# Fitting a nanobody to a helical face of a plasmid stabilisation protein

This site on the plasmid stabilisation system protein from Capnocytophaga posed a problem of mixed chemistry. Its helices displayed aromatic and aliphatic side chains among glutamates, so a binder had to cover a hydrophobic surface while leaving the carboxylates either solvated or paired with polar partners. All structures and effects on binding described here came from computation, not experiment.

Target sequence: MIHRQAEIDLEEIVVYYNKIRENLGFEVYEEIYSYIQEIKSRPFSFRKEIEQVRVCFTKRFHFGIYFLIVEELSKIWIIGAINAKEDPNKLLRRLTIINIPQK

Starting nanobody (VHH): QVQLVESGGALVQPGGSLRLSCAASGRTVSDDNMRWYRQAPGKEREWVAYIFADDGFTLYEDSVKGRFTISRDDARNTVYLQMNSLKPEDTAVYYCAASEPGKSSDIKYWGQGTQVTVSS

Predicted starting complex, target first:
Amino acid sequence: MIHRQAEIDLEEIVVYYNKIRENLGFEVYEEIYSYIQEIKSRPFSFRKEIEQVRVCFTKRFHFGIYFLIVEELSKIWIIGAINAKEDPNKLLRRLTIINIPQK
Amino acid sequence: QVQLVESGGALVQPGGSLRLSCAASGRTVSDDNMRWYRQAPGKEREWVAYIFADDGFTLYEDSVKGRFTISRDDARNTVYLQMNSLKPEDTAVYYCAASEPGKSSDIKYWGQGTQVTVSS
Repeated sequence: MIHRQAEIDLEEIVVYYNKIRENLGFEVYEEIYSYIQEIKSRPFSFRKEIEQVRVCFTKRFHFGIYFLIVEELSKIWIIGAINAKEDPNKLLRRLTIINIPQK
Repeated sequence: QVQLVESGGALVQPGGSLRLSCAASGRTVSDDNMRWYRQAPGKEREWVAYIFADDGFTLYEDSVKGRFTISRDDARNTVYLQMNSLKPEDTAVYYCAASEPGKSSDIKYWGQGTQVTVSS
């Protein structure tokens, strides 16, 4: 599952990087997608960053992929894709927008 | 042996609609990241719309967002571009293209193009 705000993150990333170099944004998206598959296959292998939110960092383009494990569905919920060098408060602001189950 | 053939280009009035088709042979459209580009006279080619092979994720260039829709029909091995609310600025030759996953900067297959002209 991908939260609407995370979909917006991906759209913005692709548009931004395509302006830097033709088709580069598609490669950024494709790297993030490959790491989402890693998260799906071994979600508990990734550390918690804040509360129950876990993070996986991509190697080439340095994005943090933030997610929750939805144990009732045996699924993951991707809530953000945020550049590792961006404002550290961006994740906290994201959490105020989404309704994270407390328990 | 891979061929991409665009069709559906026409002369239309501003505000009109067209659907472009990109028929593939020698390769399955669902295995590739399919895209539409356009090139207006005297301008560089620009991407228009993108559909990701594995999950069908779609993206659009800002000037066409909300007006154009990319889709695919796996049974017909065809990718479509539905263009609504057409403007004179959309006048261009439209190309479809394919790349292998993870290699989107290295476009391997191009179609020959189909002309779209928006004029009153």

Numbering is sequential along each chain, with no antibody scheme applied. Residues are the binder's unless marked as the target's. Each trial was built on and compared with the parent, the best design up to that point.

## Trial 1

Ser104His replaced a CDR3 serine that lay against target Phe26 and hydrogen-bonded to target Glu30. Predicted binding was sharply reduced. No reliable pose emerged, perhaps because an imidazole ring could not fit where the small hydroxyl had.

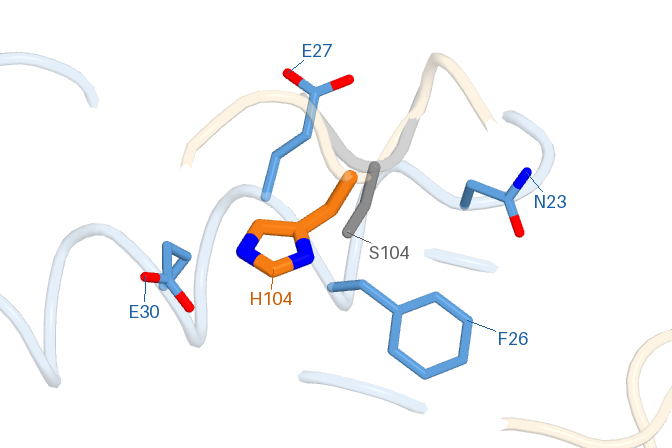
Ser104His near target Phe26 and Glu30, with the old side chain gray, the new one orange and target residues blue. The close-ups each come from a single predicted structure, whose polar contacts are dashed; the discussion ignores those that don't recur across predictions.

## Trial 2

Ile107Thr altered a CDR3 residue that only grazed target Asn23. Predicted binding was essentially unchanged, and the parent stayed. Threonine formed a hydrogen bond to that asparagine, which may have merely repaid the cost of displacing water.

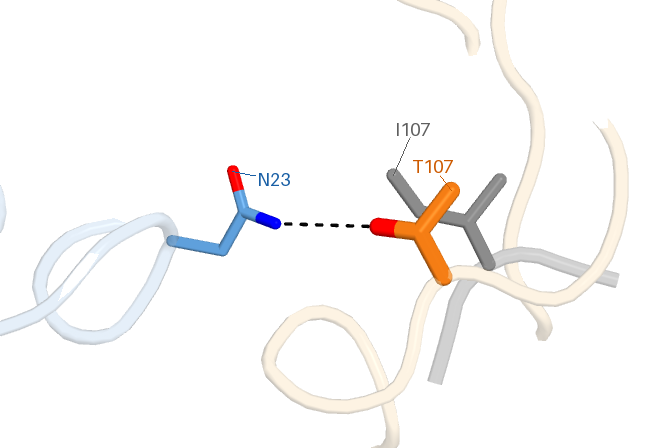
Ile107Thr beside target Asn23.

## Trial 3

Asp55Glu and Leu59Met in CDR2 accompanied Ser105Ala in CDR3. Asp55 had hydrogen-bonded to target Tyr29 and touched target Tyr33, Leu59 had covered target Glu11, Val14 and Phe26, and Ser105 had hydrogen-bonded to target Glu27. The variant came out ahead in the prediction and became the parent.

Glu55 exchanged the hydrogen bond for a salt bridge with target Lys40. Ala105 kept a backbone bond to target Glu27 and nestled against target Leu24, while Ser104 gained a backbone bond to the same glutamate. Together these gains plausibly outweighed the loss of position 59's contact with target Phe26 and of Lys65's salt bridge with target Glu11.

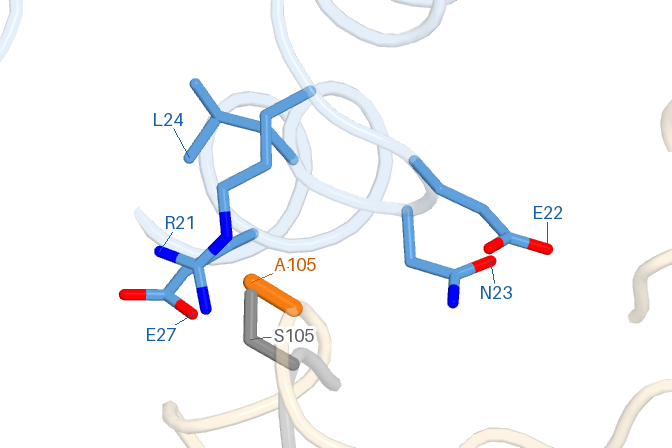
Ser105Ala near target Leu24 and Glu27.

## Trial 4

Phe57Tyr, Gly102Asp and Asp106Ser came together. In CDR2, Phe57 had touched target Glu11 and Tyr29. In CDR3, the Gly102 backbone had bonded to target Glu30, and Asp106 had paired with target Arg21. The predicted effect was strongly negative. The complex could not be modelled reliably, and repulsion between Asp102 and target Glu30 was one possible cause.

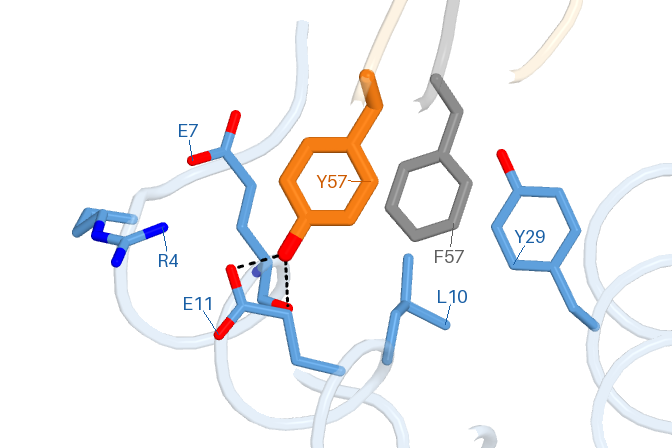
Phe57Tyr near target Glu11 and Tyr29.

## Trial 5

Pro101His, Ser104Asp and Ala105Trp all fell in CDR3. Pro101 had made no lasting contact, Ser104 had engaged target Phe26, Glu27 and Glu30, and Ala105 had met target Leu24 and Glu27. This design came out far behind in the prediction. It found no dependable pose, possibly because it brought both negative charge and bulk to a close-fitting acidic patch.

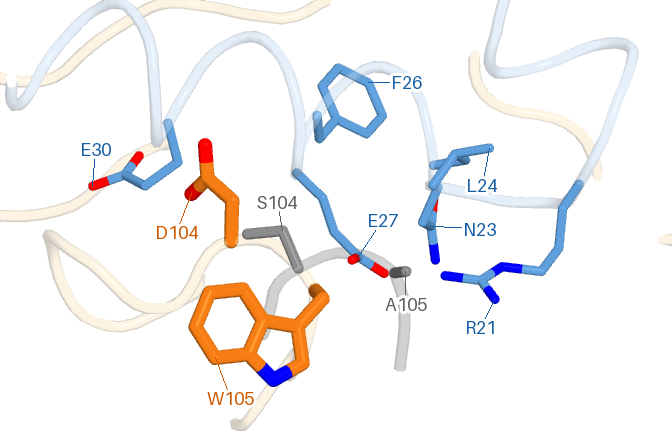
Ala105Trp and Ser104Asp near target Leu24, Glu27 and Glu30.

## Trial 6

Arg35Lys in CDR1 and Tyr50Glu in CDR2 replaced two neighbours of target Phe26, while Gly102Ala added a methyl where the backbone bonded to target Glu30. Predicted binding was greatly reduced. No convincing pose remained. Trading an aromatic ring for a carboxylate near an acidic helix seemed a likely contributor.

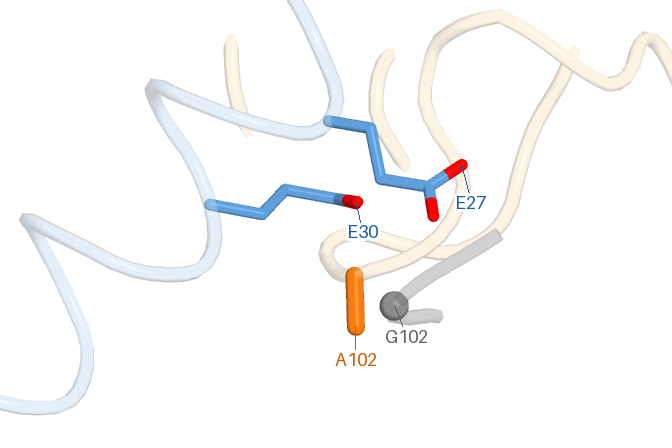
Gly102Ala laid onto the parent's pose, near target Glu27 and Glu30.

## Trial 7

This trial combined Tyr50Phe, Phe52Leu and Ala105His. Tyr50 had rested on target Phe26, Phe52 of CDR2 on target Tyr29, Glu30 and Tyr33, and Ala105 on target Leu24 and Glu27. A large negative effect was predicted. Without a trustworthy pose the cause stayed open, though a ring at 105 may have crowded the loop.

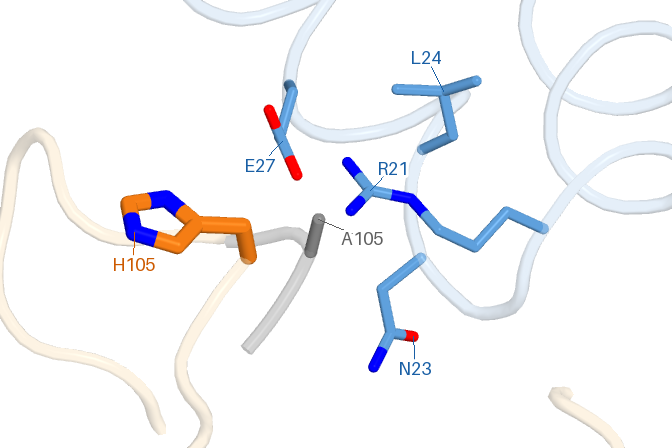
Ala105His near target Leu24 and Glu27.

## Trial 8

Arg35Glu, Asp54Glu and Phe57Tyr changed residues that had touched target Phe26, target Tyr33, and target Glu11 and Tyr29, respectively. The prediction put the variant far behind the parent. Its placement was uncertain, but reversing the charge at 35 could have repelled the target's glutamates.

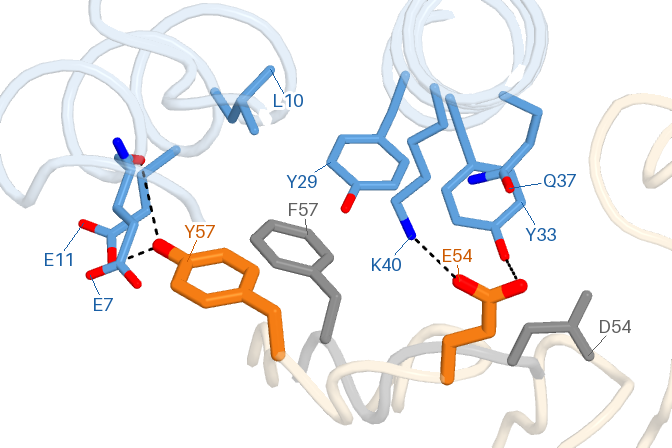
Phe57Tyr and Asp54Glu near target Glu11, Tyr29 and Tyr33.

## Trial 9

Phe52Tyr, Gly102Tyr and Ala105Tyr introduced three tyrosines. Phe52 had covered target Tyr29, Glu30 and Tyr33, while the Gly102 and Ala105 backbones had bonded to target Glu30 and Glu27, respectively. Predicted binding was severely reduced. No credible pose was found, and the large rings may have held CDR3 away from the helix.

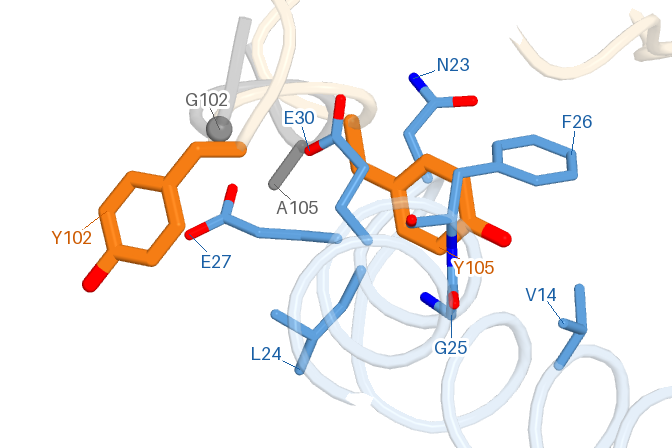
Ala105Tyr and Gly102Tyr laid onto the parent's pose, near target Phe26, Glu27 and Glu30.

## Trial 10

Asn33Tyr in CDR1 joined Glu55Asp and Phe57Thr. Asn33 had hydrogen-bonded to target Glu30, Glu55 had met target Tyr33 and Lys40, and Phe57 had touched target Glu11 and Tyr29. The predicted effect was heavily negative. The pose was unresolved, conceivably because tyrosine was too large to take over the asparagine's bond.

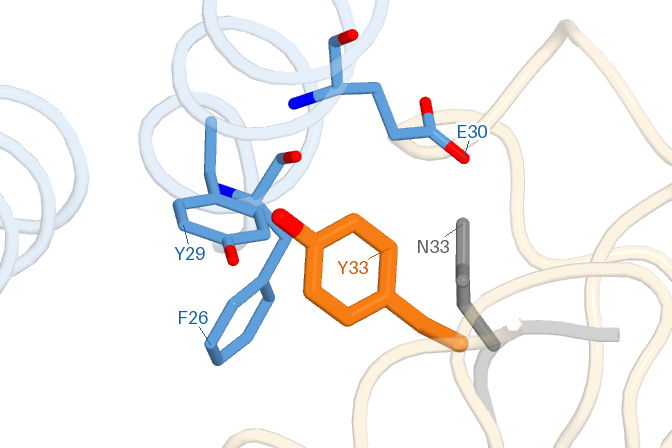
Asn33Tyr laid onto the parent's pose, near target Phe26, Tyr29 and Glu30.

## Trial 11

Asn33Glu, Tyr50His and Ala105Ile altered the partners of target Glu30, target Phe26, and target Leu24 and Glu27, respectively. The design came out behind in the prediction. His50 still met target Phe26, and Ile105 reached target Arg21, with its backbone bond moving to target Asn23. Glu33 lost the hydrogen bond to target Glu30, suggesting repulsion between carboxylates, and Phe52 left target Tyr33.

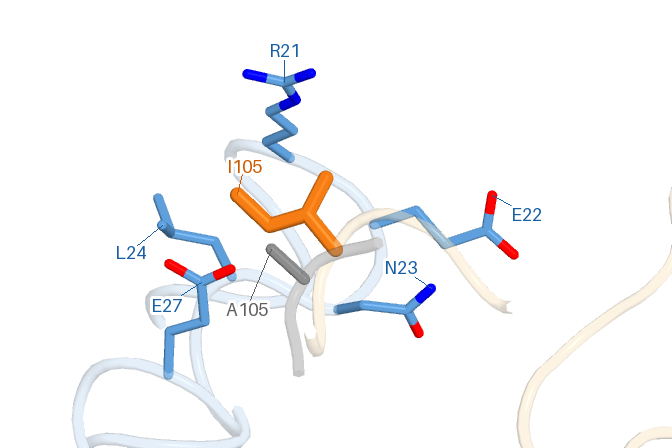
Ala105Ile near target Arg21, Asn23, Leu24 and Glu27.

## Trial 12

Phe52Leu came with Ser99Ala and Ile107Pro in CDR3. Phe52 had lain across target Tyr29, Glu30 and Tyr33, Ser99 had lacked a stable contact, and Ile107 had brushed target Asn23. Predicted binding was improved, and all three changes were carried forward.

Leu52 retained both target tyrosines, while Ala99 and Pro107 added no contacts. The pose shifted, bringing framework Trp47 onto target Val14 and Asn18 and framework Arg45 into a salt bridge with target Glu22, although Met59 and Ser104 lost some contacts. The benefit may have come from this reseating, which could not be assigned to one change.

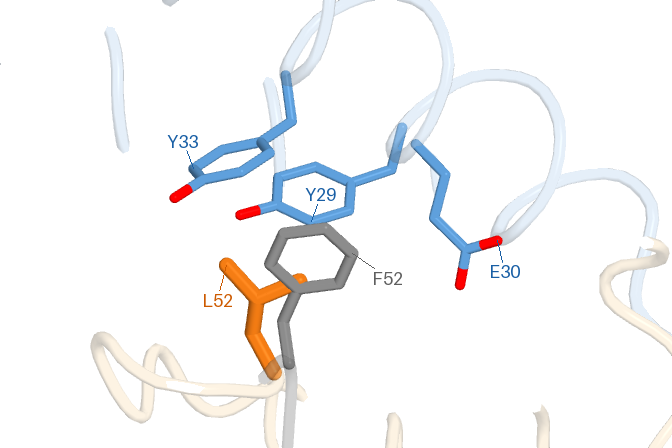
Phe52Leu near target Tyr29, Glu30 and Tyr33.

## Trial 13

Phe57Gly removed a ring that had leaned on target Tyr29. The predicted effect was positive, making this the new parent. Glycine scarcely reached that tyrosine, and Glu55 lost a hydrogen bond to target Tyr33. However, Met59 gained target Leu10 and Glu11, and Tyr50 closed onto target Glu30. Removing the ring probably let its neighbours settle closer.

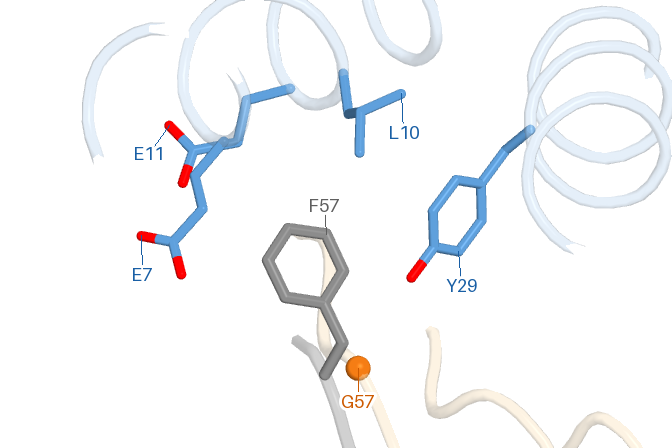
Phe57Gly near target Leu10, Glu11 and Tyr29.

## Trial 14

Leu52Arg, Asp54Ile and Ala105Ser were tried together. Leu52 had touched target Tyr29 and Tyr33, Asp54 had no regular partner, and Ala105 had met target Phe26 and Glu27. Predicted binding was reduced. Ser105 hydrogen-bonded to target Glu27 but left target Phe26, and Ile54 stayed unengaged. Arg52 gained a salt bridge to target Glu30 as Arg35 lost its own, suggesting that the arginines competed.

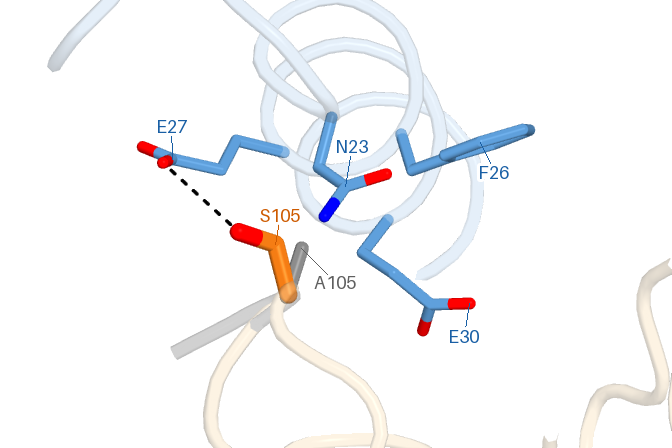
Ala105Ser near target Asn23, Phe26 and Glu27.

## Trial 15

The changes were Gly57Thr, Ala105Ser and Asp106Asn. Gly57 had skimmed target Tyr29, Ala105 had sat against target Phe26 and Glu27, and Asp106 had hydrogen-bonded to target Asn23. This variant finished far behind in the prediction. Asn106 kept that bond, but Ser105 lost target Phe26, Trp47 lost target Val15, and Arg35 and Tyr50 loosened their hold on target Glu30. Restoring bulk at 57 may have undone the closer fit.

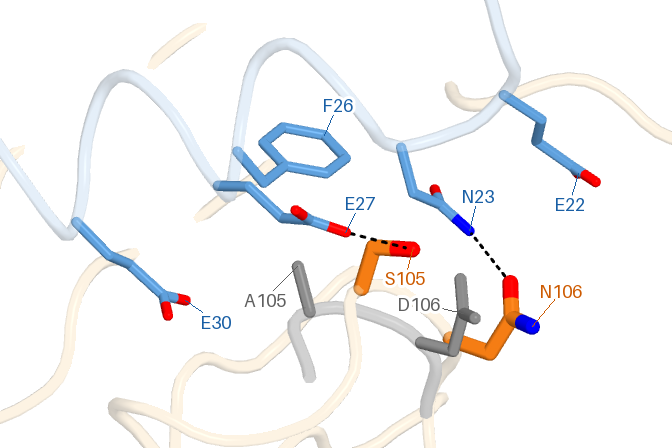
Ala105Ser and Asp106Asn near target Asn23, Phe26 and Glu27.

## Trial 16

Pro107His replaced a residue in glancing contact with target Asn23. Predicted binding was much reduced. Histidine hydrogen-bonded to that asparagine and touched target Glu22, and CDR3 gained backbone bonds. Yet Arg35 lost target Phe26 and Glu30, and Trp47 lost target Val15. The new contacts apparently could not replace these.

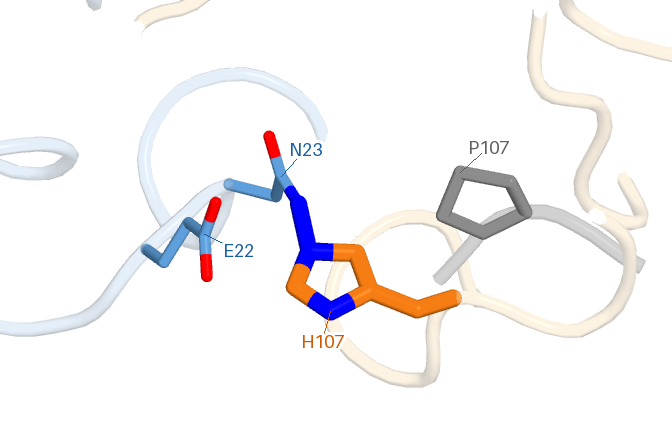
Pro107His beside target Glu22 and Asn23.

## Trial 17

Arg35Gly removed a side chain that had lain against target Phe26 and formed a salt bridge with target Glu30. The predicted effect was negative. Glycine made neither contact, and Trp47 slipped off target Val15 and Asn18. Gains elsewhere, including a Thr58 backbone bond to target Tyr29, seemingly fell short of arginine's combined packing and charge.

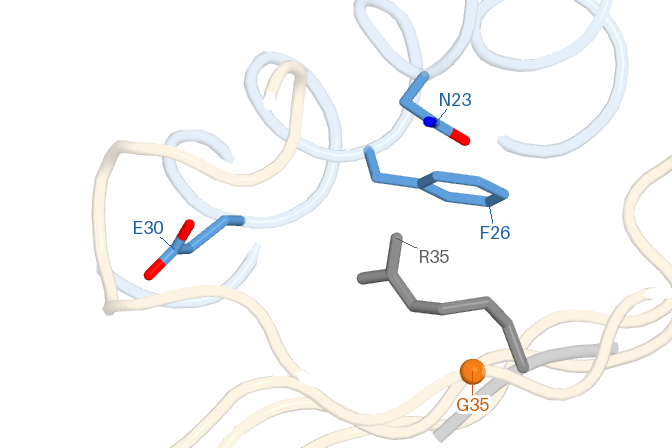
Arg35Gly near target Phe26 and Glu30.

## The resulting design

The best design came from trial 13 and carried Phe52Leu, Asp55Glu, Phe57Gly, Leu59Met, Ser99Ala, Ser105Ala and Ile107Pro. Its predicted binding was greatly improved over the start, and its interface was modelled with confidence.

Final sequence: QVQLVESGGALVQPGGSLRLSCAASGRTVSDDNMRWYRQAPGKEREWVAYILADEGGTMYEDSVKGRFTISRDDARNTVYLQMNSLKPEDTAVYYCAAAEPGKSADPKYWGQGTQVTVSS

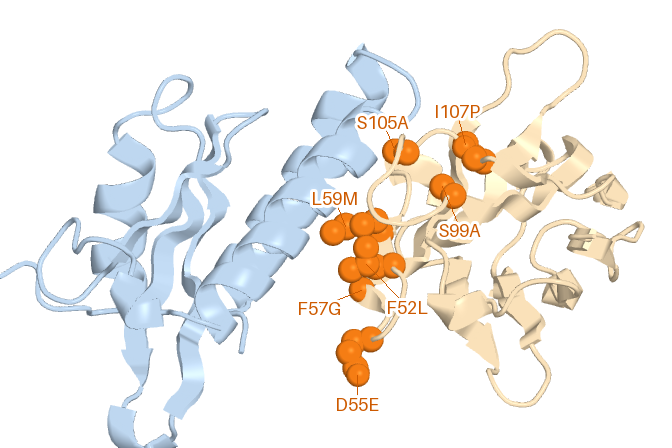
The final complex, with the target pale blue, the binder pale orange and side chains differing from the start as orange spheres.

## What the predictions favored

The favored interface surrounded target Phe26 with Arg35, Trp47, Tyr50 and Ala105, and gave target Glu30 a positive charge from Arg35 and hydrogen bonds from Asn33 and Tyr50. Nonpolar Leu52 covered target Tyr29 and Tyr33, while Met59 and Trp47 covered the helix around target Val14. Along the target's loop, polar Tyr37 and Asp106 held target Asn23, and Arg45 paired with target Glu22.

The predictions also favored small residues: glycine at 57 and serine at 104, each supported by a single change, and glycine at 102 and alanine at 105, tested only in combinations. Variants with rings at 102, 104 or 105, or new acids at 33, 35, 50, 102 or 104, all fell behind, though mostly alongside other changes. Added polar contacts were disfavored whenever they came at the cost of Arg35's salt bridge with target Glu30.